Biochemist: A histidine at the end of a run of glycines marks this site on the target, a DHHA1 domain-containing protein from a Bacteroidales bacterium.

The target sequence is: MGMALNERMTVLSELRTAYISLTKKDLTDFNHVKGDTEGFVNLPLSIKGINFSVLFIEKDNFVKLSFRSRGRFPVNEFASKYFAGGGHRNASGGESYDTLENTIKYFLKVLEENADRLKNVF

The starting minibinder, 65 residues long, is: MLTEEQIKEVIEVMYWNDDAGWEELKEILIDLAYDKGWLDKLDEITSDDFLESALEVAEELRKNQ

In silico complex, binder last:
């Protein structure tokens, strides 16, 4: 379990961001019971210097996203603006009706558009 | 006594955080209460009875997706 998550985690230190991406196969490989992804989105926040964490979960017809942040980066606004989502300032979710690969490409694009806020978290 | 609008805000937050465990949900809702100025509602919003009921509503909304 720990080795597989490390292979699925990408750290973008200059943007203080890390994300975990899970395919449907990954979920099958990890999931002995429902809810095995509980807490996964918080794992990258344990890395020093990381203030924004995203979990991508591939579903049959869409990608589910979970967002967490430290400090003042408002993930609910990010989720609402870019991923049809919502939630609370430091804990939110979203949806993407696209492939996992395209969802991550779009995320990386909009993440760069927010680089100044991510680097200084206001 | 939470208002109907306050309950709807709580349910939306819970809806989008379906990967949060019970204790994390309480922490998220405490933060929500502070941001909204609902400090006189903290005991209610973190009670197990309220959370169970609100979570059932959030789960029903997901089933209709």
């Amino acid at each position: 379990m720990g080795m597989a998550l490390n292979e699925r985690m990408t750290v973008l230190s200059e943007l203080r961001t890390a994300y975990i991406s899970l395919t449907k196969k990954d979920l099958t490989d990890f999931n002995h019971v429902k809810g095995d992804t509980e807490g996964f989105v918080n794992l990258p926040l344990s890395i020093k210097g990381i203030n924004f964490s995203v979990l991508f979960i591939e579903k049959d017809n869409f990608v589910k996203l979970s967002f967490r942040s430290r400090g003042r980066f408002p993930v609910n606004e990010f989720a609402s603006k870019y991923f049809a989502g919502g939630g609370h300032r430091n804990a939110s979710g979203g949806e993407s009706y696209d492939t996992l690969e395209n969802t991550i490409k779009y995320f990386l694009k909009v993440l760069e558009e927010n680089a100044d806020r991510l680097k200084n978290v206001f | 006594m939470l208002t109907e609008e306050q309950i709807k805000e709580v349910i939306e937050v819970m809806y989008w955080n379906d990967d949060a465990g019970w204790e994390e949900l309480k922490e998220i809702l405490i933060d929500l209460a502070y941001d909204k100025g609902w400090l006189d509602k903290l005991d209610e919003i973190t009670s197990d009875d309220f959370l169970e009921s609100a979570l059932e509503v959030a789960e029903e909304l997901r089933k209709n997706q």

How do they meet?

Structural biologist: That histidine, the target's H88, lies against binder V13, I28, L32 and D35. Binder W16 covers the glycines, while binder N17, D19 and E24 converge on target R68. Every structure and outcome here is computed, with no assay behind it.

Biochemist: Determine whether binding rises after the binder substitutions V13->I, D35->E and A58->V.

Structural biologist: No, predicted binding falls, so the starting design remains the running best. In helix 1, I13 keeps valine's contacts with target G87 and H88. In helix 2, E35 keeps the salt bridge to target R89. Target H88 gains hydrogen bonds from binder E35 and D31 but loses its bond to the binder's L32 backbone. Position 58 stays off the interface. These contacts don't readily explain the decline.

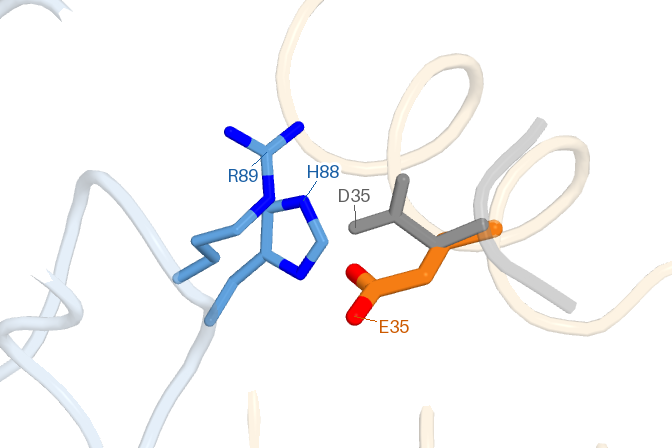
Binder D35->E beside target H88 and R89, with the old side chain gray, the new one orange and target residues blue. The close-ups each come from a single predicted structure, whose polar contacts are dashed; a bond that most other predictions lack is treated as absent in the text.

Biochemist: Can you tell me whether V13->K, D19->L, L32->V and Q65->A improve or worsen binding?

Structural biologist: They worsen it greatly in the prediction, and the mutant cannot be placed reliably. The binder's loop residue D19 normally hydrogen-bonds to target S66 and pairs with R68, and leucine can do neither. Alanine likewise cannot replace Q65's hydrogen bonds to target E95 and Y97. Positions 13 and 32 both border target H88, so the blame can't be assigned.

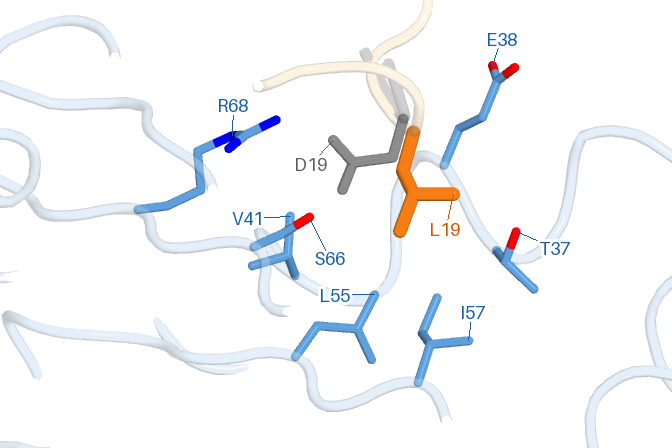
Binder D19->L near target E38, V41, S66 and R68.

Biochemist: Tighter or looser binding after K8->E, E12->K, D35->E and E52->K?

Structural biologist: Neither, really, as modelled, and the mutant is not kept. Binder positions 8 and 52 lie off the interface, and position 12 gives up only a glancing touch on target G86 and G87. Like aspartate, E35 rests against target H88 and pairs with R89, and it adds a hydrogen bond to H88. Either acid seems acceptable there.

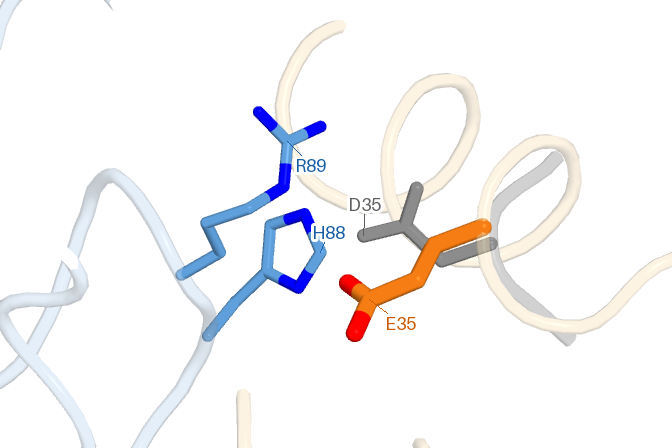
Binder D35->E with target H88 and R89.

Biochemist: How does the M14->V, L25->M, A33->V mutant fare against the running best?

Structural biologist: It is predicted to fare better, and all three substitutions carry forward. Position 14 in helix 1 and positions 25 and 33 in helix 2 have no lasting target contact before or after. These hydrophobic swaps may adjust the binder's own packing, but the interface offers no explanation.

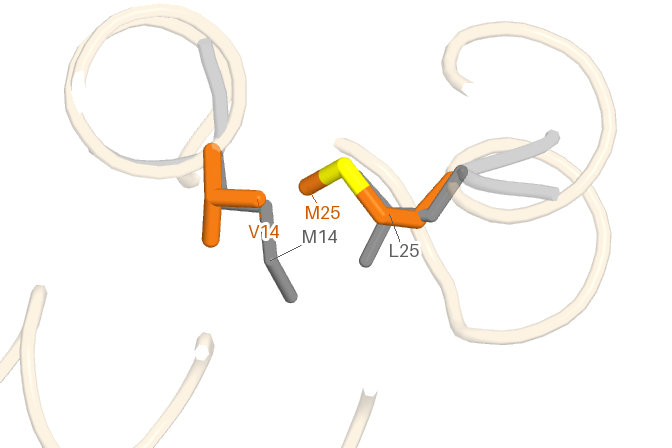
Binder M14->V and L25->M, with no target residue near enough to draw.

Biochemist: True or false: E12->H, W22->L, L39->E and V57->T would cost the binder some binding.

Structural biologist: False; it gains predicted binding and becomes the running best. Where E12 in helix 1 only grazes target G86 and G87, H12 lies against them and hydrogen-bonds to the G87 backbone. Glycines leave their backbone accessible, which may suit a flat, polar ring. The other substitutions make no steady target contact, though they could share the credit.

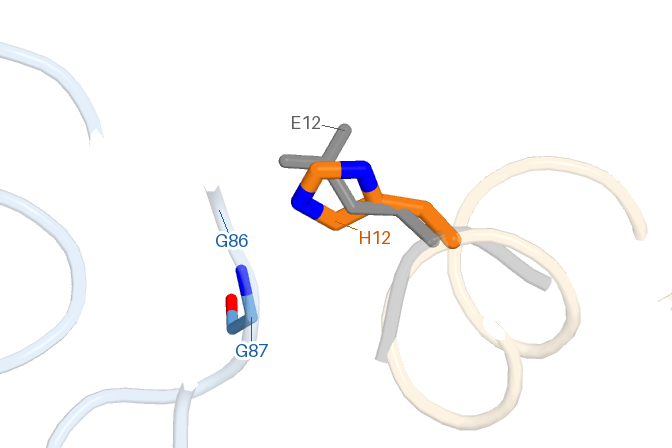
Binder E12->H beside target G86 and G87.

Biochemist: Do G21->H, L32->Y and D35->Y leave affinity intact?

Structural biologist: No, predicted affinity drops sharply, and the running best stands. In the binder's loop, H21 leans on target E38, which glycine only brushes. Both tyrosines contact target H88, but the backbone hydrogen bond from position 32 disappears, even as binder D31 gains a bond to that histidine. Y35 touches target R89 without a salt bridge, so losing the negative charge is one plausible cost.

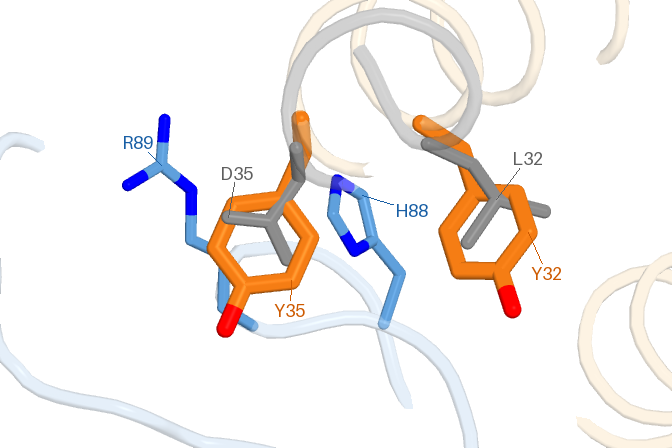
Binder D35->Y and L32->Y with target H88 and R89.

Biochemist: Determine whether binding rises after N17->H, D18->F, D31->E and Q65->N.

Structural biologist: No, computed binding falls steeply, leaving no trustworthy bound structure. In the running best, loop residue N17 hydrogen-bonds to target R68 and the backbone of A91 and S92, a fit that a ring may disrupt. Phenylalanine also cannot replace D18's salt bridge to target K64. Binder D31 only skims target H88, and Q65 by now has no stable contact, making those weaker suspects.

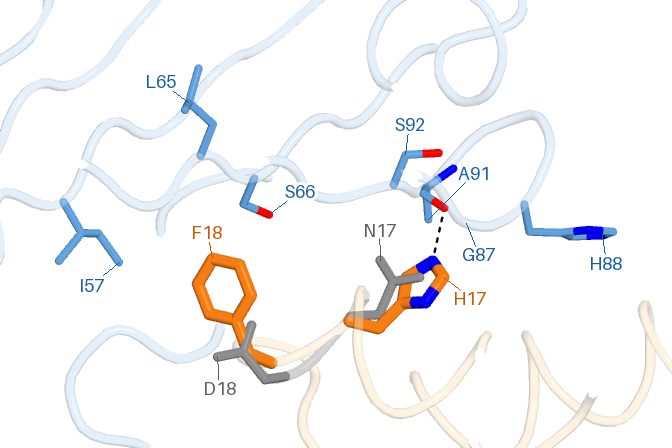
Binder N17->H and D18->F near target S66, H88, A91 and S92.

Biochemist: Do V13->I, N17->D, E24->Q and D31->P improve or worsen binding?

Structural biologist: They are predicted to worsen it severely, with no dependable placement. Aspartate lacks the hydrogen-bond donor of binder N17, and glutamine lacks the charge that E24 offers target R68. Proline may distort helix 2, while isoleucine adds bulk beside target H88. Any of these could contribute, and none is kept.

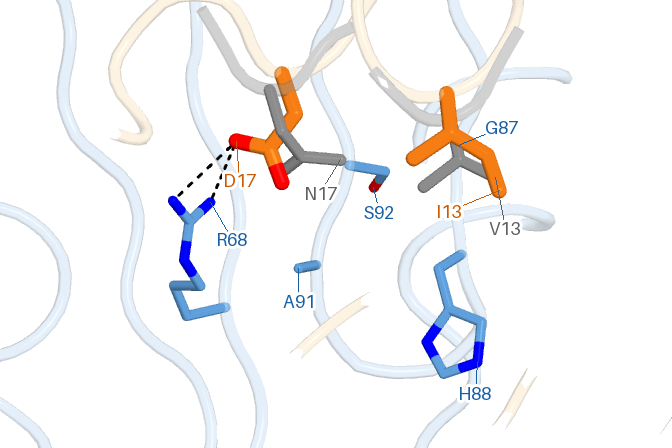
Binder N17->D and V13->I near target R68, H88, A91 and S92.

Biochemist: Tighter or looser after N17->S, I28->M, L32->G and D35->E?

Structural biologist: Far looser, by prediction, and the new contacts are too uncertain to read. Serine may be too short to reach N17's partners. In helix 2, glycine removes the side chain resting on target H88, and methionine replaces the branched one on target A91. E35 seems tolerated elsewhere, so it is less suspect. The running best is unchanged.

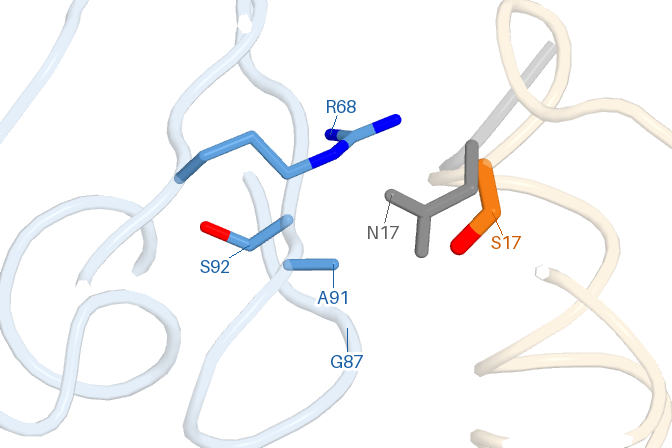
Binder N17->S with target R68, G87, A91 and S92.

Biochemist: Briefly, how does the H12->Y, Y15->L, D31->Y, D35->E mutant compare with the running best?

Structural biologist: It fares much worse computationally and is dropped, without a clear bound arrangement. Tyrosine may not reproduce H12's fit against target G86 and G87. However, binder Y15, though off the interface, could support the fold, and a bulky Y31 could crowd target H88 alongside E35.

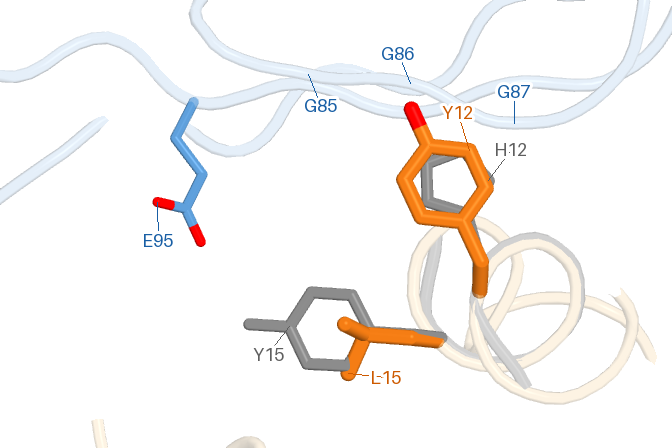
Binder H12->Y and Y15->L near target G85, G86, G87 and E95.

Biochemist: True or false: V13->L, A20->R and L32->I would cost some binding.

Structural biologist: True, much of the predicted binding is lost, and the mutant is set aside with its position unresolved. The binder's loop residue A20 sits just within reach of target R68, so arginine there could bring crowding and charge repulsion. The other substitutions reshape side chains that meet target H88 and may also matter.

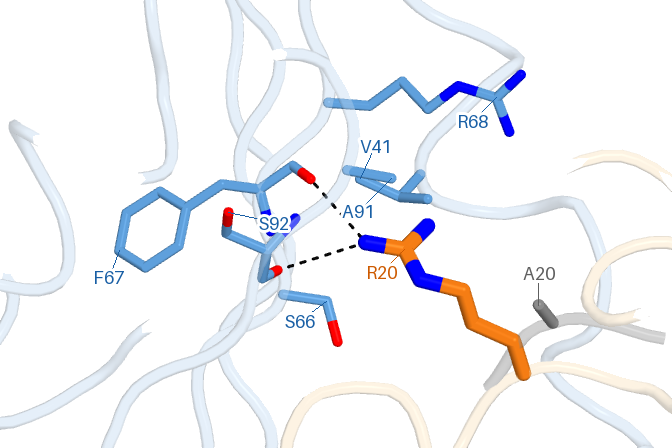
Binder A20->R near target V41, S66, R68 and A91.

Biochemist: Is affinity intact after E5->K, E24->D, D49->E and L51->I?

Structural biologist: No, modelled affinity drops a long way, so nothing carries forward. Yet D24 in helix 2 retains glutamate's hydrogen bond to target N42 and salt bridge to R68, and the other positions, in helices 1 and 4, stay off the interface. A shorter acid might strain the geometry, but the contacts leave this loss unexplained.

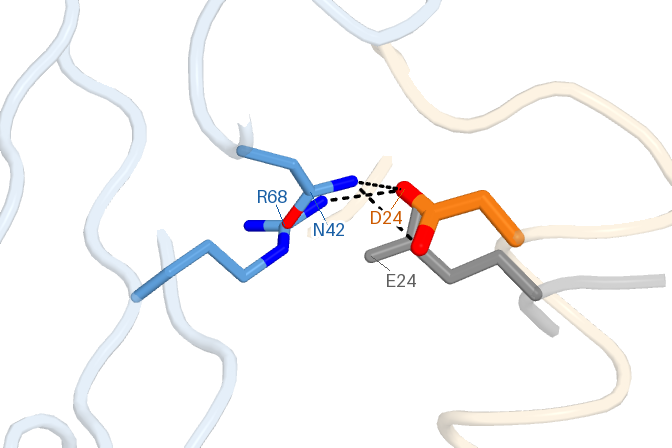
Binder E24->D with target N42 and R68.

Biochemist: Determine whether binding rises after Y15->F, N17->D, D31->M and L32->E.

Structural biologist: No, it is expected to fall heavily, and the running best holds. D17 forms a salt bridge with target R68 but loses asparagine's bonds to the backbone of target A91 and S92. M31 and E32 touch target H88, and F15 stays clear. Binder G21 gains a backbone bond to target E38, while binder W16 slips off target G94 and binder D35 off target H88. I infer that added charge at position 17 is a poor trade for backbone recognition, though it isn't tested alone.

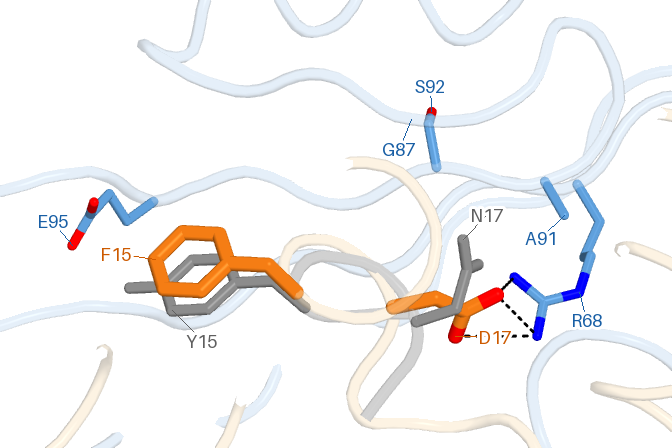
Binder N17->D and Y15->F near target R68, A91, S92 and E95.

Biochemist: Can you tell me whether K36->N, E44->A, L55->A and L61->I improve or worsen binding?

Structural biologist: They improve predicted binding, making this the running best. These binder positions, spread over helices 2 to 4, make no persistent target contact in either form. Nearby, binder D35 now nestles against target R89, while binder L32 loses its backbone bond to target H88. An indirect adjustment is plausible, but no single substitution can be credited.

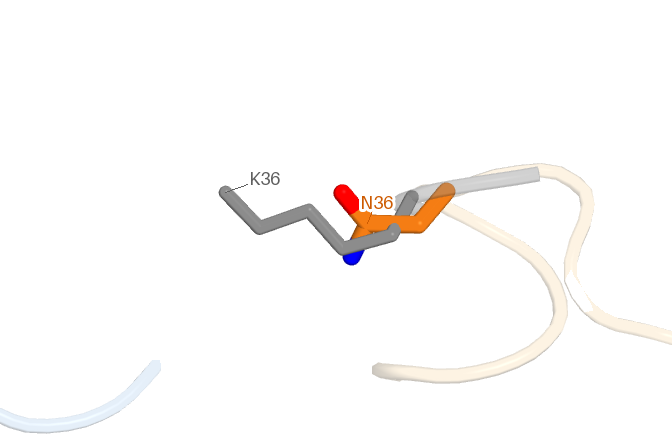
Binder K36->N, with no target residue close enough to show.

Biochemist: Tighter or looser after H12->T, G21->R, E24->I and D35->W?

Structural biologist: Much looser in the prediction, so these are discarded. R21 gains a salt bridge and backbone bond to target E38, and binder I28 and D31 engage target H88. But T12 loses histidine's bond to target G87, I24 abandons target N42 and R68, and W35 touches target R89 without pairing charges. Binder W16 and N17 also lose their bonds to target G93 and S92, respectively. The new contacts apparently cannot replace that polar network.

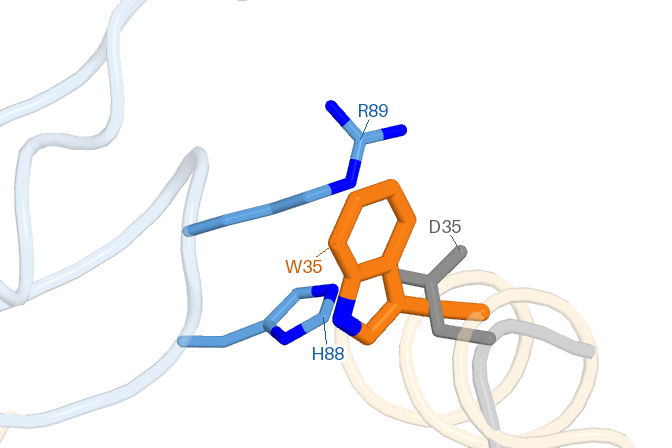
Binder D35->W beside target H88 and R89.

Biochemist: How does the H12->N, W16->E, L32->A, D35->K mutant fare against the running best?

Structural biologist: It is predicted to fare far worse, has no credible docked position and is not retained. W16 in helix 1 normally spreads across target A84 to G87 and G93 to E95. Glutamate lacks that broad ring and could repel target E95, just as K35 could repel target R89. The smaller N12 and A32 may give up packing too.

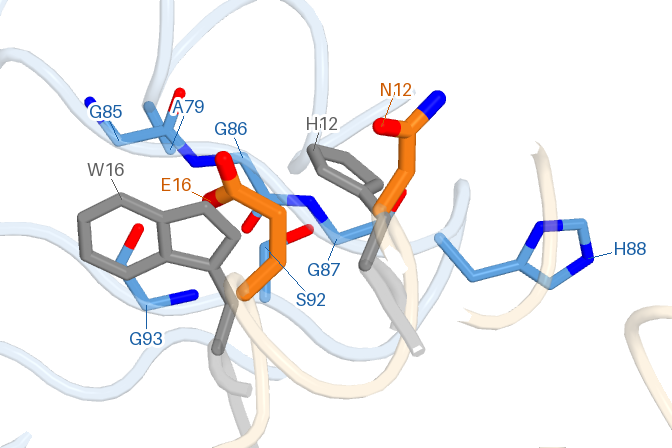
Binder W16->E and H12->N, laid onto the earlier design's pose, near target G85, G86, G87, H88 and G93.

Biochemist: Which design is best overall?

Structural biologist: The one combining M14->V, L25->M and A33->V with E12->H, W22->L, L39->E and V57->T, then K36->N, E44->A, L55->A and L61->I. Its predicted binding is far better than the start's, and its interface is modelled confidently.

Its sequence is: MLTEEQIKEVIHVVYWNDDAGLEEMKEILIDLVYDNGWEDKLDAITSDDFLESAAETAEEIRKNQ

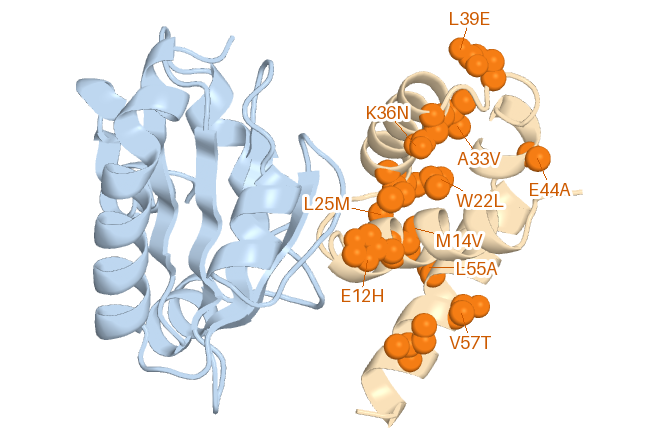
The final complex, with the target pale blue, the binder pale orange and side chains that differ from the start as orange spheres.

Biochemist: What does this target want from a binder?

Structural biologist: The predictions favor flat rings over the target's glycines, supplied by binder W16 and H12, and an amide at binder 17 to bond with the backbone of target A91 and S92. They favor acids facing the target's positive charges: binder D18 for K64, D19 and E24 for R68, and aspartate or perhaps glutamate at 35 for R89. Aliphatic binder V13, I28 and L32 cover target H88 and A91.

They disfavor mutants that replace W16 or N17, remove those acids, shorten E24 or put arginine beside target R68, although grouped substitutions leave individual blame uncertain. Of the retained substitutions, only H12 steadily touches the target, so the predictions favor preserving this network while varying the scaffold behind it.